# Editing a minibinder against a Blochmannia pyrophosphokinase

The target was 2-amino-4-hydroxy-6-hydroxymethyldihydropteridine pyrophosphokinase from Blochmannia: MERVWVSIGSNLLNPKQQADRAIWSLSKLPMTRLIDFSSYYRSLPLGDKNQPDFLNAIIILDTNLSPKGLLSHMQYIERKQGRARRSRDSLIWQPRTLDLDILLFGKYFTYSTELTIPHHGLLNREFVLYPLMALDNNFIFPNGSVITDIVKTVPKNDLDFWQE

The starting design was an 88-residue minibinder: GEEAFMQLARKGKMKEFPDELFKQINEEYGGEEFDAEKYKEVIRNVFYKLKEKYLGDVTDEEFEDFIDDYLADFTEEDLKQMAEFLKQ

Predicted structure:
């Protein structure tokens, strides 16, 4: 059984409801147990400023699924909740009904076109770092960095708690 | 189903309810050869055991929709894997 950190992002179709439903769906995955999840945060869109604000959160799971097996289940959840979710044009700042990413999967390292673990955004996104720090103020990244040090290197960009 | 789901989320029971559900399903399902319809019946029975504690204010019709929505997410293979995982 491996511990997994998953990020949630959403800025369309009632983001709080999308996040709540994603957590519920992840808690039902085979061979998987929901361990904890962060508060919801509001972050400003990067790139196209005409988008709604994003809801972001971090989820902790324990699973016996493989990294690819978990990814497949997460992709199914994304499709079920958000039909316009994925664009092939690689613009990461497009509005998203639901976006689920594997940040860390136990002690695994993998670099493929399908899956990169640790996630390339793990160390440089305030909307990942602050929720992660709230879940574990003593978190140590795979490279040995301490979360309280890493957080100081990244601008907060007006990150705030999500408001209903 | 949606109203029941939203109440569960509002009460902050998104972790506790599945944990209790899985515990009781594992206690009630006998250790015989897997039968998907029998396993679904056990799941439904455990939902009803938990209704008053977690969703007592939800109408019977809304609660039935909630159970049906929950079960609709599983294939027969998913249920088999769930049953095997919970026995360990």

## The site

The site centred on a target helix presenting the aromatic W24, the small polar S27 and the charged D20, R21 and K28. Beside it lay a loop bearing P30 and M31, and strand residues including R33, L34 and F37. The binder approached with helices 1, 2, 4 and 5.

All structures here were computed, and every verdict on binding is a prediction drawn from a modelled interface, not a measurement. Each design was compared with the working design, the best up to that point.

## Helices 1 and 2 along the target helix

Design 1 combined E2→M, F5→L and L8→F and was predicted to bind worse. Binder E2 had formed a salt bridge with target R21 and a hydrogen bond to Q17. Binder F5 had rested against target D20, R21 and W24, and binder L8 against W24. Losing a charge pair while reshaping the surface facing the tryptophan may have hurt, but the model could not place the variant reliably. The starting design stayed.

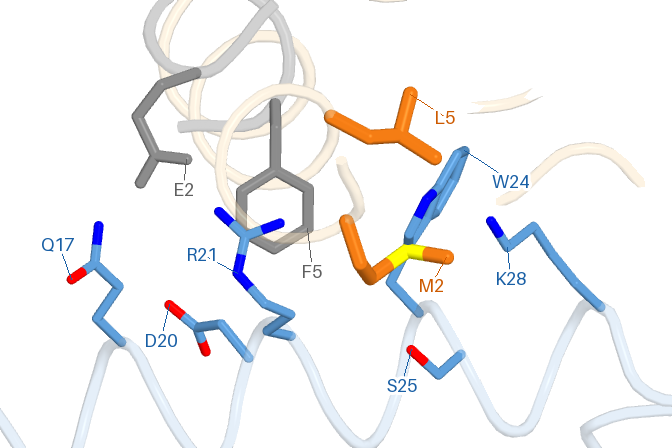
Binder edits F5→L and E2→M, laid onto the earlier pose near target Q17, D20, R21 and W24, with old side chains gray, new ones orange and target residues blue. These views use one predicted model apiece and draw its polar contacts as dashes; some don't hold up in repeat predictions, and the text doesn't count them.

With P18→L and F22→Y in helix 2, design 2 was predicted to bind better. Leucine kept the proline's contacts with target W24 and S27. Binder F22 had only grazed target S27, whereas tyrosine, with its added hydroxyl, hydrogen-bonded to that residue's backbone and lay against R33. This polar link may have helped, though leucine also suits a helix better than proline. Both edits entered the working design.

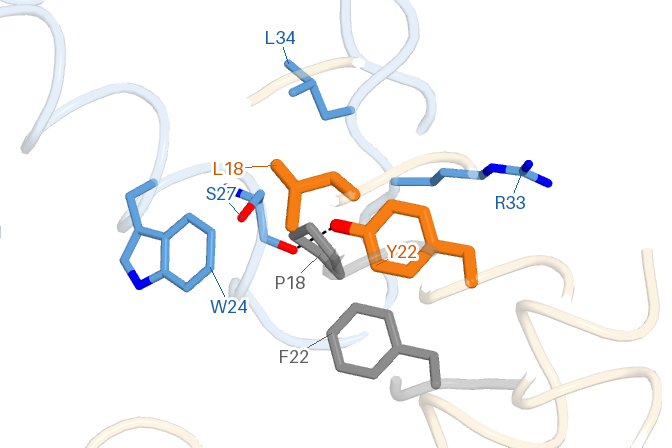
Binder edits P18→L and F22→Y beside target W24, S27, R33 and L34.

Design 3, carrying Y22→K and D78→E, was predicted to bind far worse and was set aside. Lysine removed the binder ring that had lain against target R33 and could have brought a positive charge near that arginine. Binder D78, in helix 5, had only brushed target P30. With no dependable pose, charge repulsion remained a conjecture.

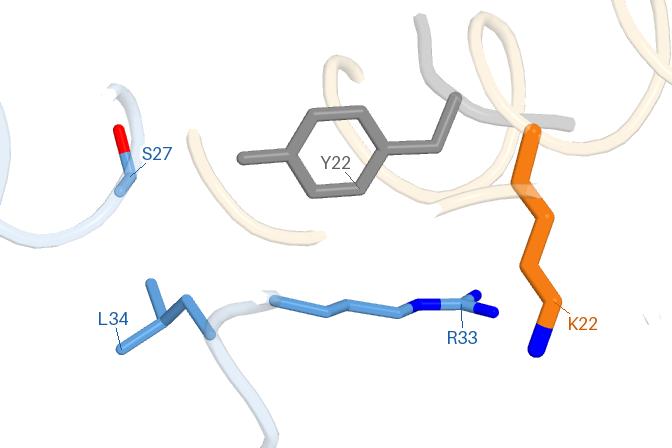
Binder edit Y22→K, laid onto the earlier pose near target S27, R33 and L34.

The pair R10→K and M14→F left design 4 predicted to bind far worse, and neither was kept. Binder R10 had been marginal, just reaching target K16, but binder M14 had fitted against target D20, I23 and W24. A rigid ring may have been harder to accommodate there than flexible methionine, although the new arrangement was too uncertain to check.

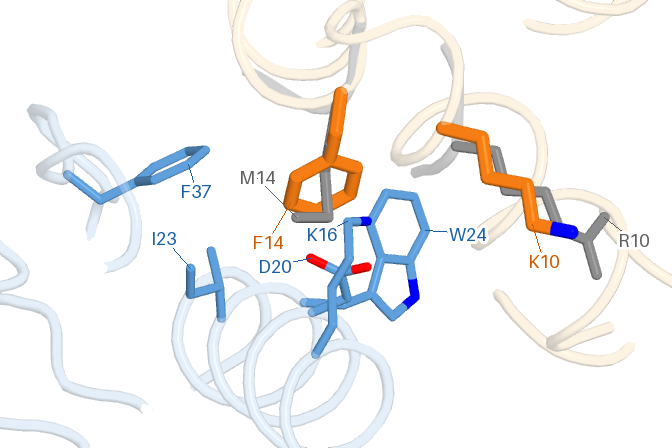
Binder edits M14→F and R10→K, laid onto the earlier pose near target K16, D20, I23, W24 and F37.

Design 5 made the edits E2→Q and M14→I and was predicted to bind worse. Neutral glutamine gave up the salt bridge to target R21. Isoleucine, shorter than methionine and branched near the backbone, retained only a faint contact with target I23. Both positions had lost contacts without replacing them, and the working design was unchanged.

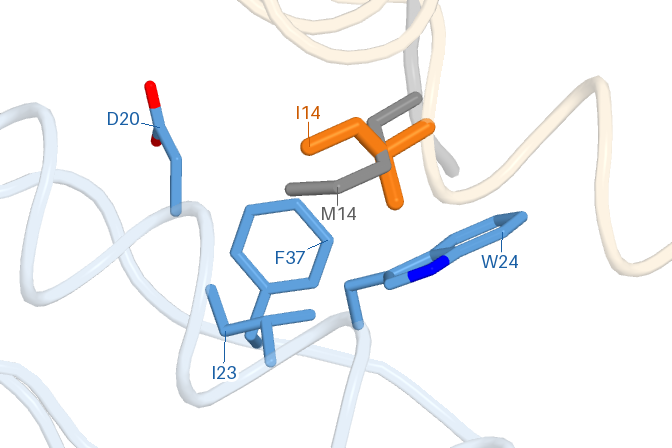
Binder edit M14→I near target D20, I23, W24 and F37.

For design 6, with E2→P and M14→A, the prediction was far better binding. Proline also gave up the salt bridge, but its ring settled against target D20, R21 and W24, while alanine merely skimmed target L34. The binder shifted: its F5 left target D20 and R21 for S27, and its M6 left Q17 for D20 and F37.

Proline is well tolerated at the start of a helix, and less bulk at binder position 14 may have let helix 1 reseat. Neither edit was tried alone, and both were carried forward.

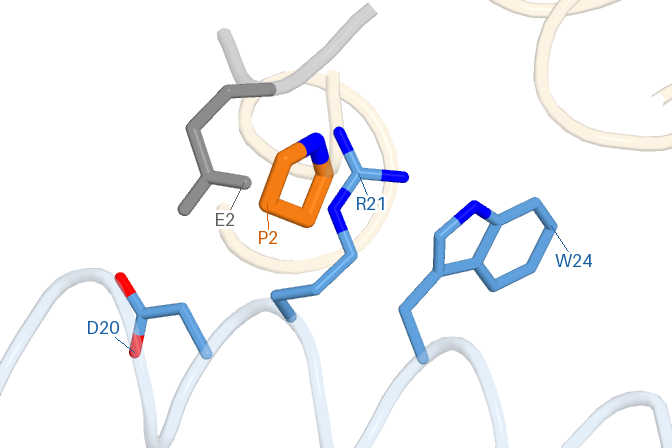
Binder edit E2→P beside target D20, R21 and W24, with the old binder laid onto the new pose.

Design 7 introduced F5→I and L86→E and was predicted to bind far worse. Isoleucine still met target W24 but no longer reached S27. Nearby, binder P2 lost target D20 and W24, and binder M6 lost F37. Binder E86, in helix 5, gained a salt bridge to target R33, which apparently could not offset the loosened helix 1. Design 6 remained the working design.

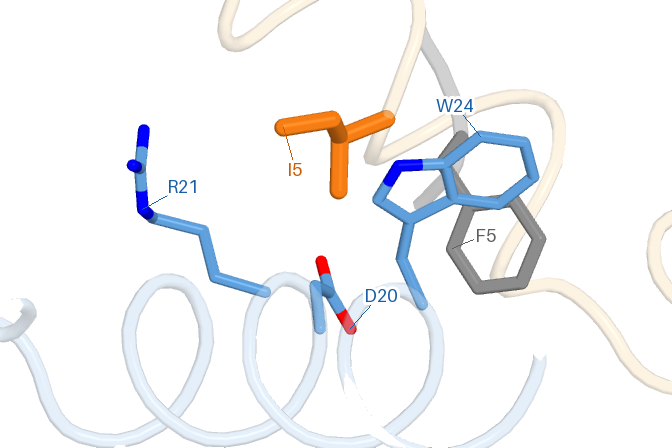
Binder edit F5→I near target D20, R21 and W24, with the old binder laid onto the new pose.

## Helices 4 and 5, target K28 and the strand

After D69→E and Y70→L in helix 4, design 8 was predicted to bind far worse and was dropped. Binder D69 had paired with target R21 and hydrogen-bonded to W24. Binder Y70 had lain against target W24 and K28, with a backbone hydrogen bond to the lysine. Glutamate keeps the charge but extends its reach, and leucine lacks a flat aromatic face. Either could have spoiled the fit, and no trustworthy pose emerged.

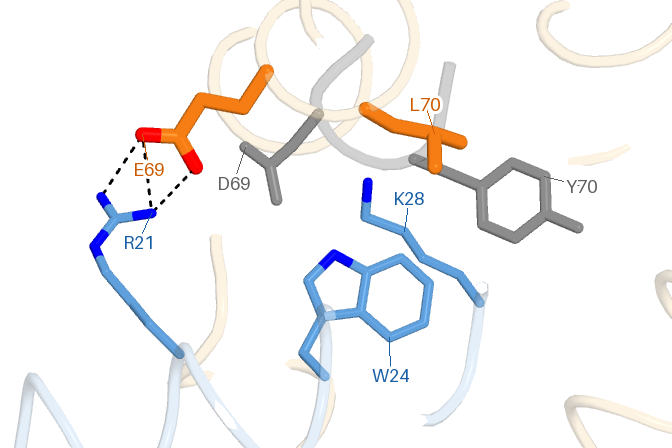
Binder edits Y70→L and D69→E beside target R21, W24 and K28.

Design 9, with Y70→W and Q88→N, was predicted to bind far worse. Tryptophan preserved the tyrosine's contacts with target W24 and K28. The binder's last residue lost a slight touch on target N64, binder D78 left target P30, and binder D69 gained a backbone hydrogen bond to K28. These modest changes did not explain so large a decline. The edits were discarded.

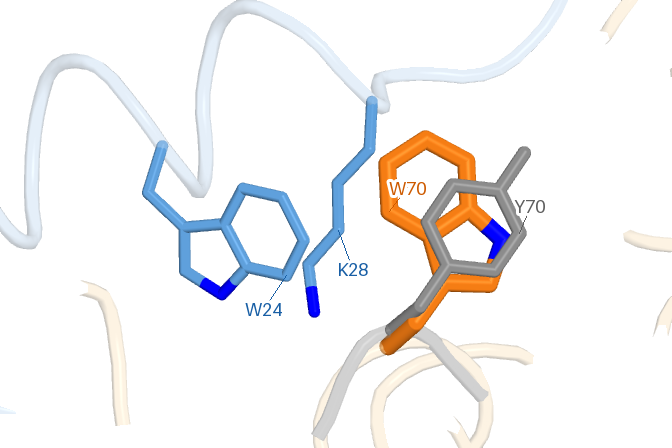
Binder edit Y70→W beside target W24 and K28.

Better binding was predicted for design 10, which carried K15→V and L86→N. Binder K15 had contacted target L34 and I35, while valine kept only L34, a suitably nonpolar partner. Binder L86 had hardly reached target R33, but asparagine hydrogen-bonded to it. Binder Y22 also regained contact with that arginine, as binder D19 lost a salt bridge to it. Better matching of polar and nonpolar surfaces may explain the gain, and both edits were retained.

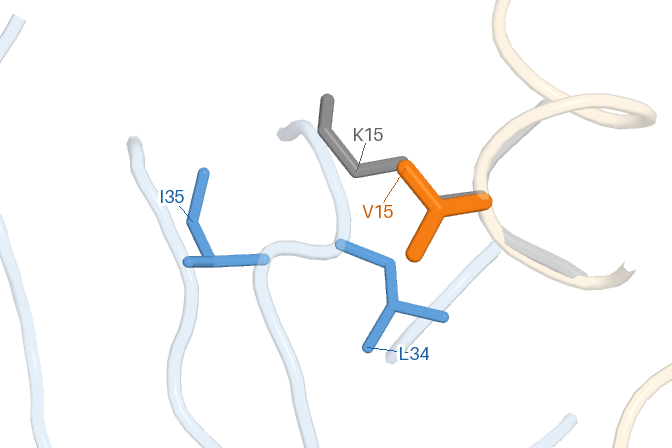
Binder edit K15→V beside target L34 and I35.

Design 11 brought together D73→P, F85→L and N86→V and was predicted to bind far worse. In a binder loop, D73 had bridged target K28 and K80, which uncharged proline cannot do. Binder F85 had spanned target M1, M31, R33 and N64, a broad patch for the smaller leucine, and valine lacks the amide that had bonded to R33. The variant's placement was uncertain, so these losses were inferred. Design 10 stayed.

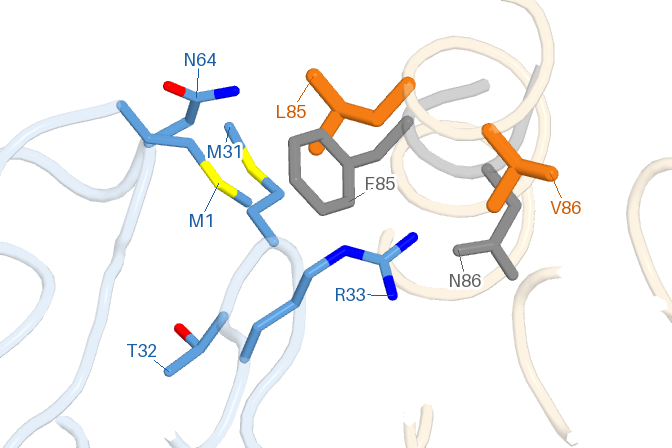
Binder edits F85→L and N86→V near target M1, M31, T32, R33 and N64.

The edits A4→L, N26→G and Y70→F gave design 12, which was predicted to bind better and became the working design. Binder positions 4 and 26 had no consistent target contact before or after. Phenylalanine matched the tyrosine's contacts with target W24 and K28, including the backbone hydrogen bond, which needs no hydroxyl. Binder Y22 lost its hydrogen bond to target S27. The contacts offered no explanation for the improvement.

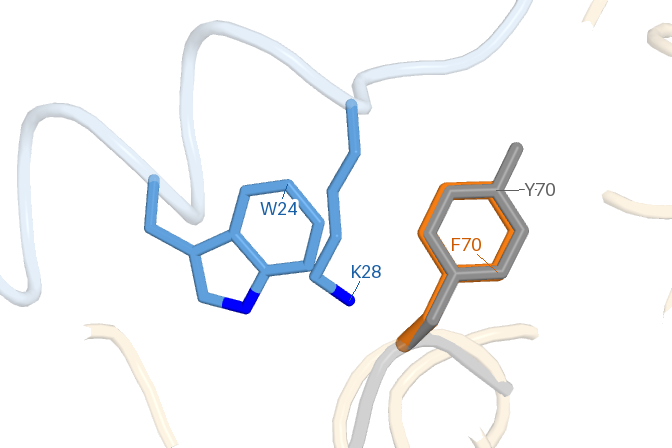
Binder edit Y70→F beside target W24 and K28.

Design 13 moved a hydroxyl with Y22→F and F70→Y and was predicted to bind about as well. The ring at binder position 22 still lay against target R33, and the one at 70 still met W24 and K28. Unless opposing effects cancelled, the rings now mattered more than their hydroxyls. The working design kept Y22 and F70.

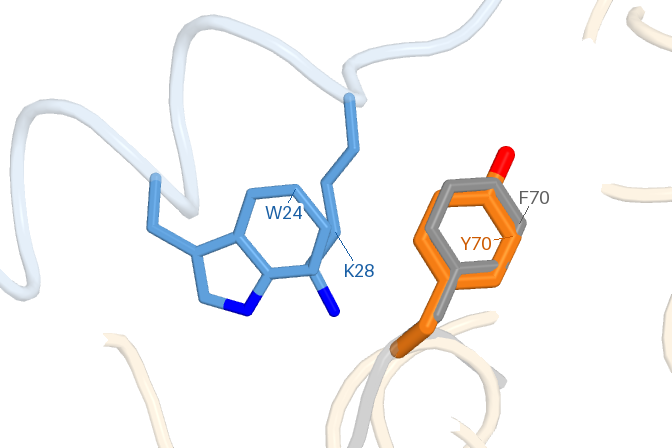
Binder edit F70→Y beside target W24 and K28.

## Around target W24 and L34

Design 14, bearing F5→V, A14→V and Q81→Y, was predicted to bind far worse and was not pursued. Binder F5 had covered target W24 and S27, A14 had lightly touched target L34, and Q81 had rested on target M31. Valine offered less surface at position 5 and more bulk at 14, while tyrosine enlarged 81. Without a credible pose, the effects could not be separated.

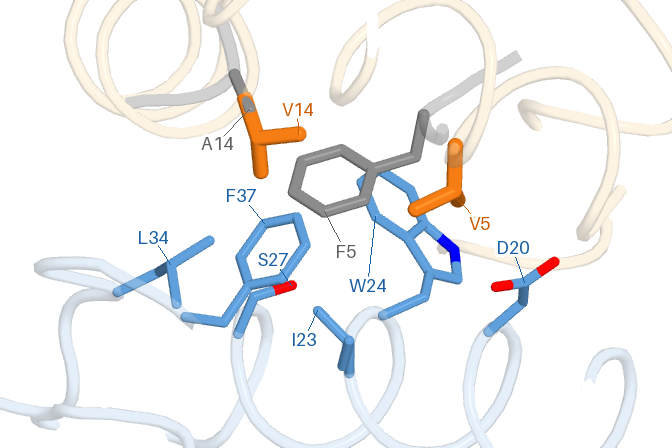
Binder edits F5→V and A14→V near target D20, I23, W24, S27, L34 and F37.

With G1→A and A14→F, design 15 was predicted to bind far worse. The binder's first residue lost its faint contacts with target R21 and W24. Binder F14 reached target W24, S27 and L34, but binder P2 lost D20 and W24, and binder F5 moved from S27 to D20 and I23. The added ring seemed to gain its contacts by displacing helix 1. The working design stood.

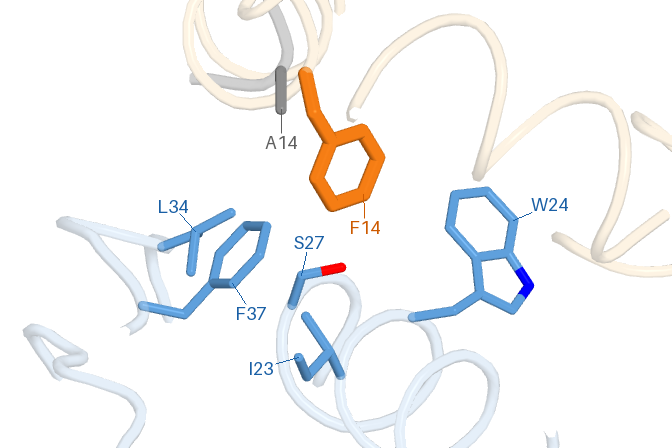
Binder edit A14→F among target I23, W24, S27, L34 and F37.

Design 16 combined A14→I, F70→D and M82→L and was predicted to bind far worse, so it was not adopted. Isoleucine added bulk near target L34, and leucine replaced the binder methionine resting on target P30. Aspartate might have attracted target K28, but it removed the ring that had lain against that lysine and W24. The pose was too uncertain to show which mattered.

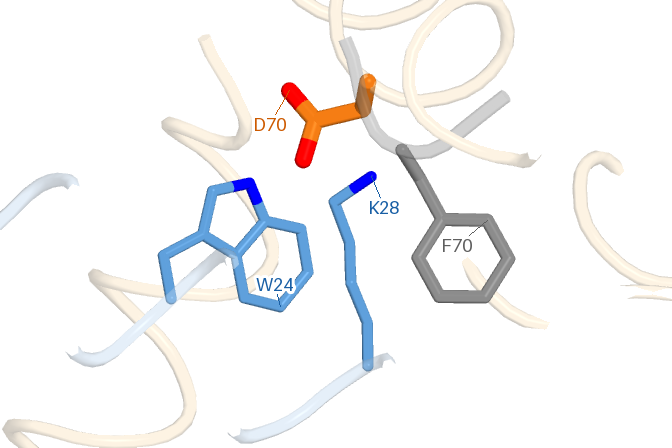
Binder edit F70→D, laid onto the earlier pose beside target W24 and K28.

## The complex

Design 12 was the best overall. It had a confidently modelled interface and was predicted to bind far better than the starting design.

Its sequence was: GPELFMQLARKGKAVEFLDELYKQIGEEYGGEEFDAEKYKEVIRNVFYKLKEKYLGDVTDEEFEDFIDDFLADFTEEDLKQMAEFNKQ

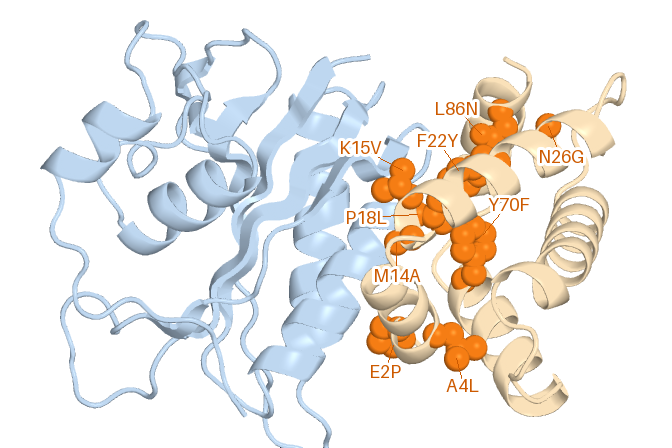
The whole final complex, with the target pale blue, the binder pale orange and side chains differing from the start as orange spheres.

## What the target wants

The predictions favored surrounding target W24 with rings, supplied by binder P2, F5, F66 and F70. Phenylalanine or tyrosine suited position 70, and alanine at 14 accompanied the preferred seating of helix 1. Along the target strand, they favored nonpolar binder L18 and V15 against L34, and an aromatic ring at 22 and the amide of N86 against R33. Binder F85 covered the patch around target M31, while binder D69 answered target R21 and binder D73 answered K28 and K80.

Because edits came in groups, these preferences were inferences. Designs were predicted to bind worse when they shrank binder F5, enlarged A14, put lysine at 22, placed leucine, aspartate or tryptophan at 70, or changed either of those aspartates. The predictions favored preserving the fit around target W24 over adding a salt bridge or a bulky side chain at its expense.